# Minibinder variants against Aerococcaceae dihydrofolate reductase

The binder covers a surface of Aerococcaceae dihydrofolate reductase made of a loop rich in aromatic residues, a lysine-bearing helix, and a hydrophobic patch bordered by arginines. All structures and binding effects described here are computed, not measured.

Target sequence: MIYFVYAQDLQGGIGFQGNLPWHLPNDLKFFKATTMGHTMLMGRKTFEAMDCRLLPGRKTIVMTQQANYGQDIAGLQVLHTVPEILALAESEDIYIIGGAQIFDLFWDQVDVIYRTVIEATFTCDTHVKNLDPKLWRLVKIEVYEKSPTNPYRHRIEVWVRLDKEERKGGLND

Starting binder, 73 residues: MKPYLYSRYLYILLSDFVDDEDFDEIFIAYKDENGKVYFFSKSPEVLEILKEVAEKYGFEYELFEGRMKDFVQ

Co-folded model of the target and the binder:
């Protein structure tokens, strides 16, 4: 299956100049818990914003058109095409973590979305699409109040694509 | 512009070494534009853990016992 994991502001903003425009450690704790033990997929710019470093306990795939990208980075897998990713997704779960261009490439393929909605508006140059309620069902939501270390009210949401959820969920199996 | 940048990688990495309570409430970890990391905690024990992690993963670092607001205007 294909999953998205991202955080956004109230206007769908996900980044500014290659960085997150907010400080929200609770979202990063959720990101870790959701991706741990799984395969992550990201674009080159997202990987470079993560200091070109691999996170422990997760398989990392970078998708880029650059032919020899990351050949000197042990443990990094590099793939170049959407069909390669879709073929891999037949046998393992793939957690797509960004950026916006990679989300757009897989928008019609994603099965489940884990998203954090931060109840604020930031200066962003990168955005994610809105969820169409005709295609998506909200199946879980947790709301978090702001605190001294997490200075924004936010919610963590799980959305499933309705066509797949209706085929599976409508019969309790 | 602030001299400190939120470090997504660093916070995710450190979440393995610091208890959930400590992670949310006791320390702040930032990175400047040169890649130097800055740790703030009221707990000397947490600062020692952060130091050990920074050395293991090859970060240039500095430790501050206290709150980050005491150092940032």
């Amino acid at each position: 299956m294909i999953y998205f994991v991202y955080a956004q502001d109230l206007q769908g903003g996900i980044g500014f100049q290659g960085n997150l425009p907010w400080h929200l450690p609770n979202d990063l704790k959720f990101f870790k818990a959701t991706t741990m033990g799984h395969t992550m997929l990201m674009g080159r710019k997202t990987f470079e914003a993560m200091d070109c470093r691999l996170l422990p306990g997760r398989k990392t795939i970078v998708m880029t058109q650059q032919a020899n990208y990351g050949q000197d980075i042990a443990g990094l897998q590099v793939l170049h095409t959407v069909p390669e990713i879709l073929a891999l997704a037949e046998s393992e779960d793939i957690y797509i973590i960004g950026g916006a261009q990679i989300f757009d490439l897989f928008w019609d393929q994603v099965d489940v979305i884990y998203r954090t909605v931060i109840e604020a508006t930031f200066t962003c140059d990168t955005h994610v699409k809105n969820l169409d309620p005709k295609l998506w069902r909200l199946v879980k939501i947790e709301v978090y109040e702001k605190s001294p270390t997490n200075p924004y009210r936010h919610r963590i949401e799980v959305w499933v694509r309705l066509d797949k959820e209706e085929r599976k969920g409508g019969l309790n199996d | 512009m602030k001299p400190y940048l939120y470090s997504r990688y660093l916070y995710i990495l450190l979440s393995d070494f610091v208890d959930d309570e400590d992670f949310d409430e006791i320390f702040i970890a930032y990175k400047d534009e040169n890649g130097k990391v800055y740790f703030f905690s009221k707990s000397p024990e947490v600062l020692e853990i952060l130091k050990e992690v920074a050395e293991k993963y090859g970060f240039e670092y500095e430790l501050f016992e206290g709150r980050m607001k005491d150092f940032v205007q």

Each step applies one or more mutations to the running best binder and is judged against it.

## The first helix and its surroundings

Step 1 combines S15→L, D16→E and Y57→L. In the binder's first helix, S15 hydrogen-bonds to target K32 and D16 forms a salt bridge with it, while Y57, in the third helix, makes a backbone hydrogen bond to target R53. Computed binding goes up sharply, and the variant becomes the running best.

L15 lies against target L28, K29 and K32. E16 bridges to both target K32 and R58 and touches P56, and L57 keeps the backbone bond while resting against target R53. Added nonpolar contact and the longer reach of glutamate probably help, but the binder also shifts its pose, and no single mutation can be credited.

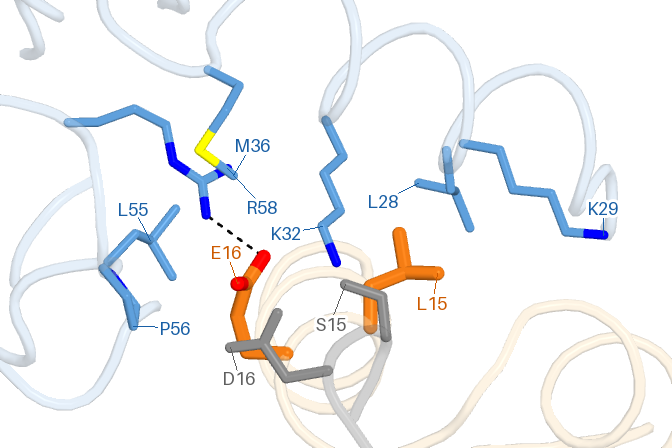
D16→E and S15→L near target L28, K29, K32 and R58, with the old binder laid onto the new pose, old side chains gray, new ones orange and target residues blue. In every panel, a dashed line is a polar contact in that particular model; some don't hold up in repeat predictions, and the text doesn't count them.

Step 2 pairs Y9→G with F27→T. Y9, in the first helix, contacts target T46, A49 and M50, and F27, in the first strand, grazes target H23. The pair outperforms the running best in silico and is carried forward.

G9 hardly reaches the target, and T27 makes a backbone hydrogen bond to target H23. Binder R8 gains a hydrogen bond to the backbone of target I97, and binder I12 meets target M50. Removing bulk may let the helix settle more closely.

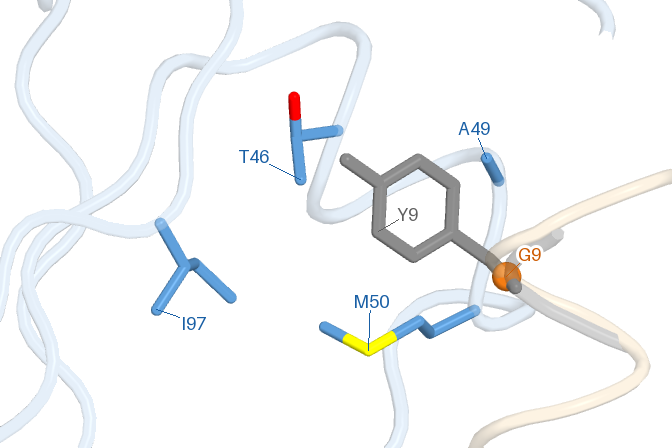
Y9→G beside target T46, A49, M50 and I97.

Step 3 introduces Y6→F and L15→D. Y6, in the loop before the first helix, shares a backbone hydrogen bond with target L20 and lies along L20, P21, W22 and H23. L15 covers target L28, K29 and K32. Computed binding drops steeply, and neither mutation is kept.

F6 retains only the backbone bond, and D15 touches only target L28. The tyrosine hydroxyl may help seat the ring, and aspartate is probably too short and polar to cover the lysines' hydrocarbon stems. Either loss could dominate.

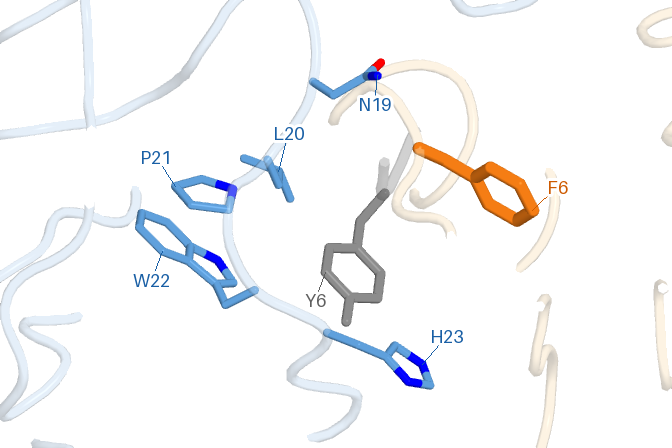
Y6→F along target N19 to H23.

Step 4 makes the single mutation L13→W, at a first-helix position that touches target R53. The variant underperforms by a wide margin in silico and is dropped. W13 contacts target R53, L54 and L55 and hydrogen-bonds to the backbone of M50, but binder I12 loses target M50 and binder Y4 loses target P21. The large ring may disturb the surrounding fit despite its own new contacts.

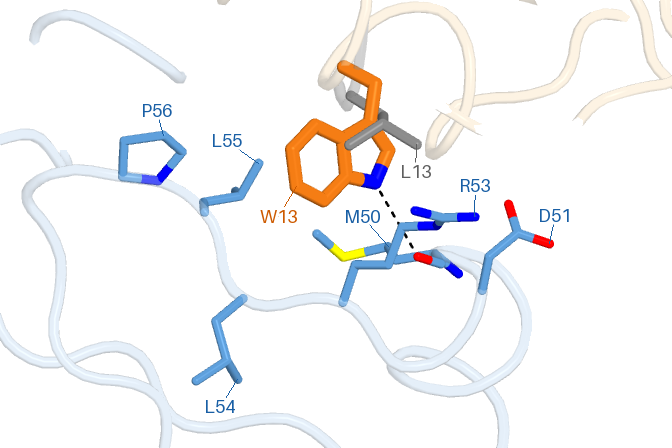
L13→W among target M50, R53, L54 and L55.

Step 5 tests Y6→L with E16→D. Y6 spans target L20 to H23, and E16 forms salt bridges with target K32 and R58. A large fall in computed binding leaves the running best unchanged. L6 keeps its backbone bond but otherwise touches only target H23, while D16 holds target R58 and loses K32. Both replacements appear too small to span their sites.

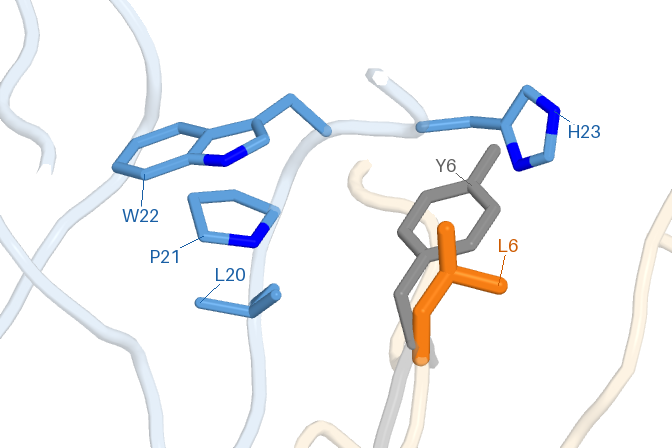
Y6→L facing target L20, P21, W22 and H23.

Step 6 brings in R8→W and L15→F, both in the first helix. R8 touches target L20 and bonds to the backbone of I97, and L15 sits against target L28, K29 and K32. In silico the combination underperforms heavily, and it is set aside.

W8 adds contacts with target F31, T46 and M50 but lacks the hydrogen bond to I97. F15 keeps the partners that leucine had, although nearby binder E16 loses its salt bridge to target K32. The lost polar contacts may outweigh the added hydrophobic surface.

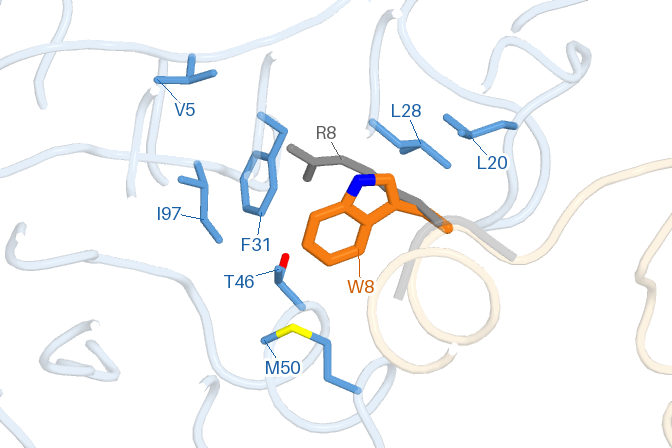
R8→W surrounded by target L20, F31, T46, M50 and I97.

## The strand and loop facing target H23

Step 7 makes I28→G in the first strand, where isoleucine has no persistent contact with the target. Computed binding goes up, making this the running best. G28 only brushes target H23. Binder L5 gains target F16, while binder Y4 loses target P21 and binder T27 loses its bond to target H23. These contacts do not explain the gain.

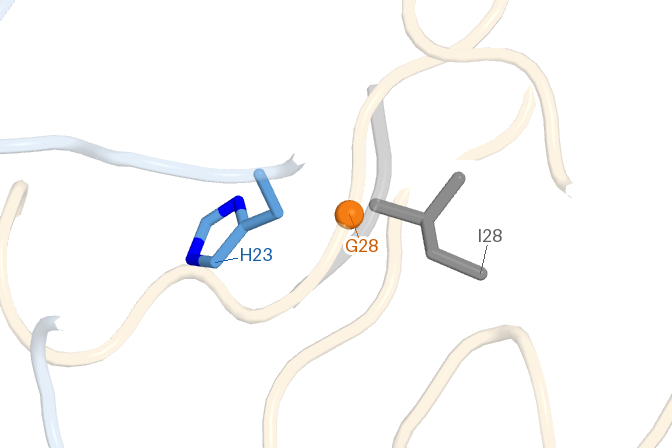
I28→G near target H23.

Step 8 combines Y6→L and L15→F, replacing the tyrosine along target L20 to H23 and the leucine against target L28, K29 and K32. The result greatly underperforms the running best in silico and is not retained. F15 preserves the old contacts, whereas L6 keeps only the backbone bond and its contact with target H23. That points to position 6, although a cost from the bulkier F15 cannot be excluded.

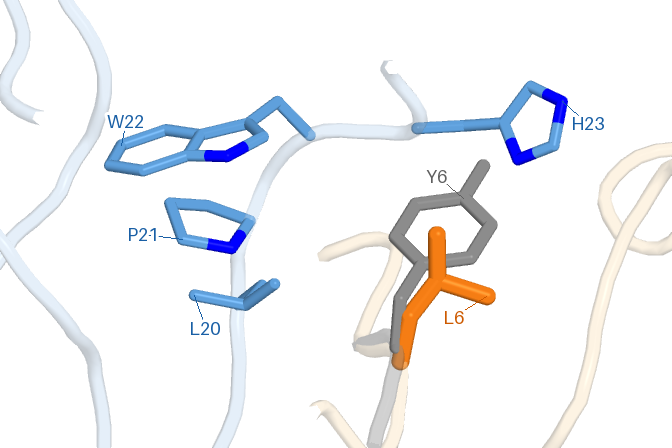
Y6→L beside target L20 to H23.

Step 9 applies L5→F, Y6→F and F23→D. In the binder's loop, L5 touches target F16 and N19, and Y6 follows target L20 to H23. F23, in the second helix, covers target P25, L28 and K29. Computed binding goes down sharply, so the running best stands.

The pose shifts, and F5 takes over target P21, W22 and H23, leaving F6 with its backbone bond alone. D23 trades nonpolar contacts for a salt bridge to target K29. The rearranged loop and the new charge pair apparently fail to make up for what is lost.

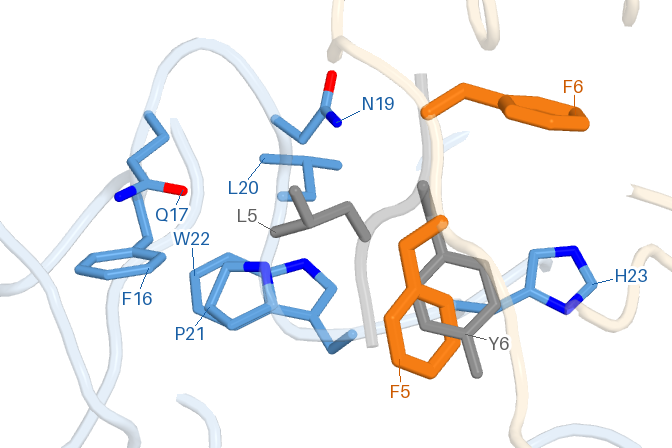
L5→F and Y6→F with target F16, N19, P21, W22 and H23.

## The pocket beside target L20 and I97

Step 10 changes one residue, R8→V, where arginine touches target L20 and hydrogen-bonds to the backbone of I97. The variant underperforms in silico and is discarded. V8 still meets target L20 but cannot supply the hydrogen bond, the likely cause of the decline. Binder D24 also loses contact with target T149.

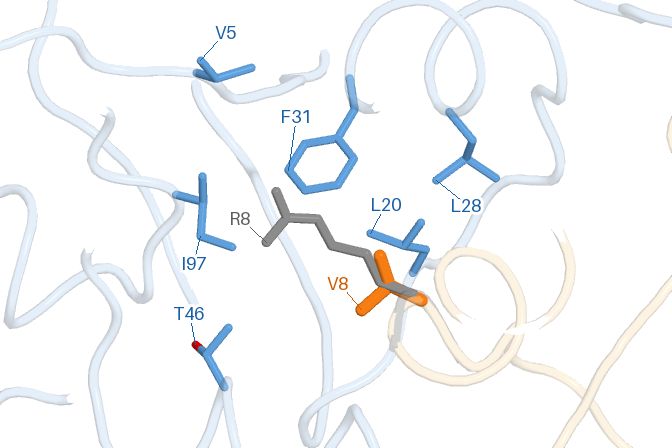
R8→V near target L20, F31 and I97.

Step 11 tries R8→I, replacing the same arginine between target L20 and I97. Computed binding goes down, and arginine stays. Like valine, I8 contacts only target L20. Together these single mutations suggest that the pocket favors a long hydrogen-bond donor over a branched hydrophobic side chain.

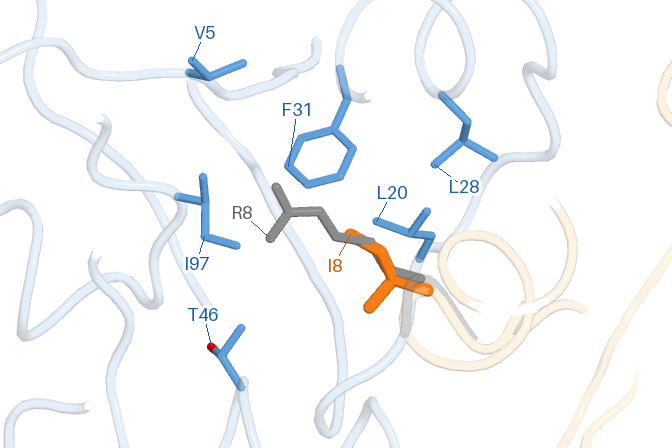
R8→I near target L20, F31 and I97.

## Along the target's loop and basic patch

Step 12 joins Y11→F and E16→F in the first helix. Y11 hydrogen-bonds to target H23 and touches H23 and L28, and E16 pairs with target K32 and R58. The variant underperforms in silico and is left behind. F11 keeps the ring contacts without the hydrogen bond, and F16 lies against target K32, L55, P56 and R58 without salt bridges. Either polar loss could account for the result.

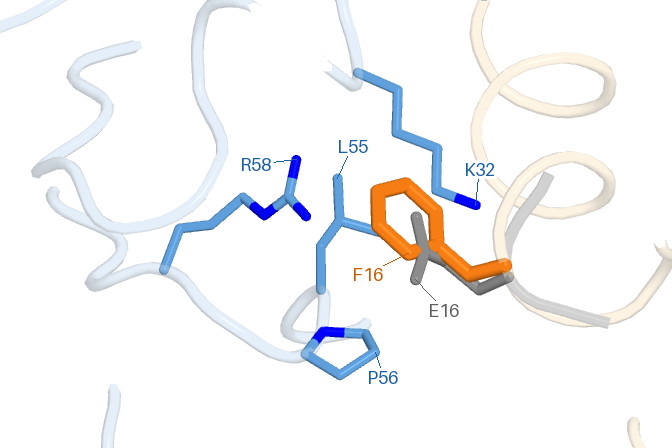
E16→F beside target K32, L55, P56 and R58.

Step 13 comprises L5→Y, D20→E and D70→E. L5 touches target F16 and N19, and D20, in the second helix, contacts target K29 and makes a backbone hydrogen bond to it. D70, in the fourth helix, has no lasting target contact. Computed binding is essentially unchanged, and the running best is retained. Y5 keeps the same partners, E20 touches target K29 without the bond, and E70 remains unengaged, suggesting some tolerance at these positions.

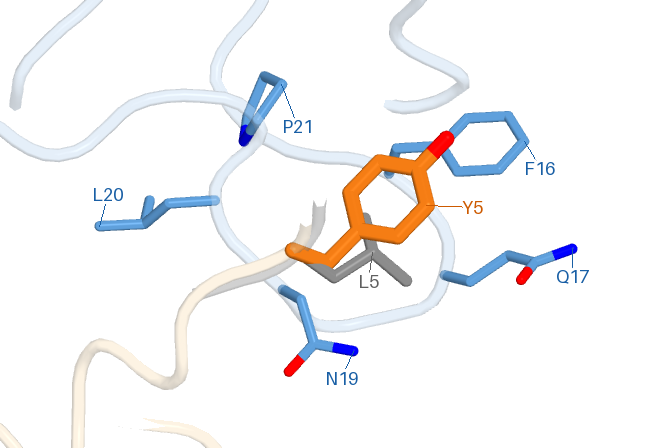
L5→Y next to target F16 and N19.

Step 14 makes Y6→L, T27→R and E45→K. Y6 lies along target L20 to H23, T27 skims target H23, and E45, in the third helix, makes no stable target contact. Computed binding goes down, and none of the mutations is kept. R27 only grazes target H23 and T149, and K45 gains no partner. The likeliest cause is L6, which again gives up target P21 and W22.

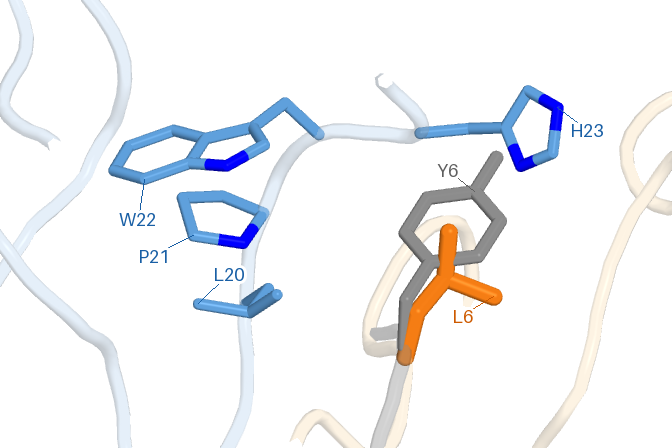
Y6→L opposite target L20, P21, W22 and H23.

Step 15 tests E16→W alone, replacing the glutamate that touches target P56 and bridges K32 and R58. It underperforms the running best in silico and is not adopted. W16 spreads over target K32, M36, L55, P56 and R58 and hydrogen-bonds to the backbone of P56. Complementary charge seems to matter more here than broad contact.

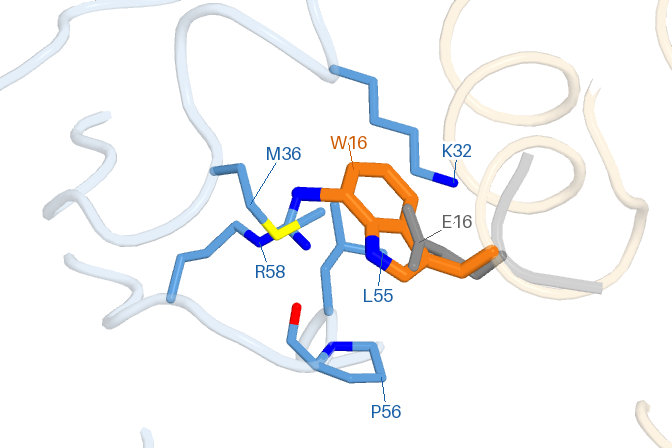
E16→W among target K32, M36, L55, P56 and R58.

Step 16 pairs Y6→D with M68→K. Y6 covers target L20 to H23, while M68, in the fourth helix, has no consistent target contact. Computed binding falls, and the running best stands. D6 keeps the backbone bond and hydrogen-bonds to target H23 but loses P21 and W22, and K68 stays out of contact. A small polar group appears unable to replace the ring.

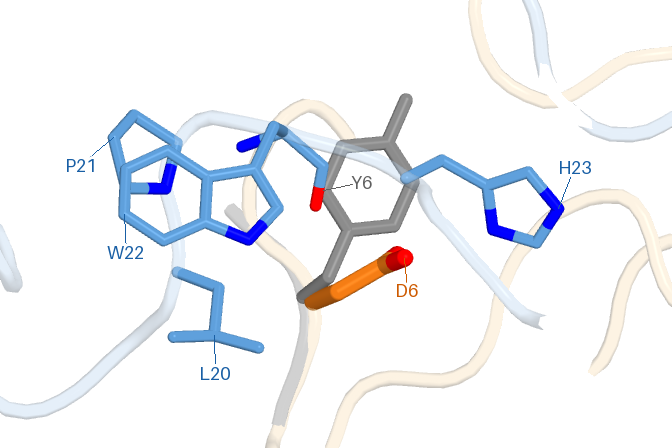
Y6→D alongside target L20 to H23.

## The whole interface

The overall best is the variant from step 7, carrying Y9→G, S15→L, D16→E, F27→T, I28→G and Y57→L. It far outperforms the starting binder in silico, and its interface is predicted with confidence.

Final sequence: MKPYLYSRGLYILLLEFVDDEDFDEITGAYKDENGKVYFFSKSPEVLEILKEVAEKLGFEYELFEGRMKDFVQ

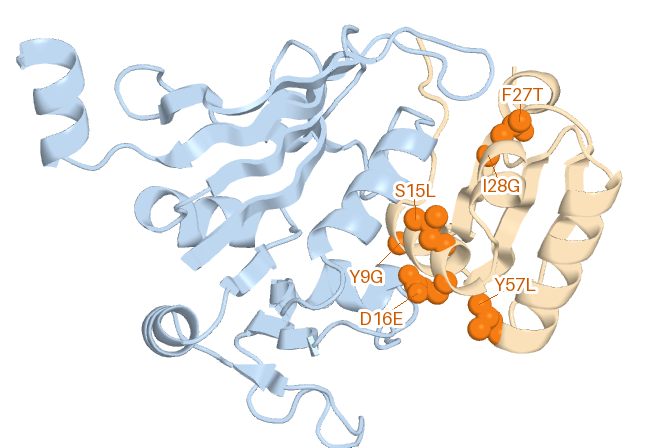
The final complex, with the target pale blue, the binder pale orange and side chains that differ from the start as orange spheres.

The predictions favor an interface carried by the binder's opening loop and first helix. Single mutations support arginine at binder position 8, reaching the backbone of target I97, and glutamate at 16, between target K32 and R58. Combined mutations point to tyrosine at 6 along target L20 to H23, leucine at 15 against target L28, K29 and K32, and, less firmly, tyrosine at 11 and phenylalanine at 23. Binder I12 covers target F31, M50 and L55 but is never varied.

Glycine is favored over isoleucine at binder position 28, and small residues at 9 and 27 are favored as a pair. The predictions argue against tryptophan at 13, hydrophobic replacements at 8 or 16, and giving up the tyrosine at 6. On this surface, a bulkier side chain can touch more of the target and still lower computed binding.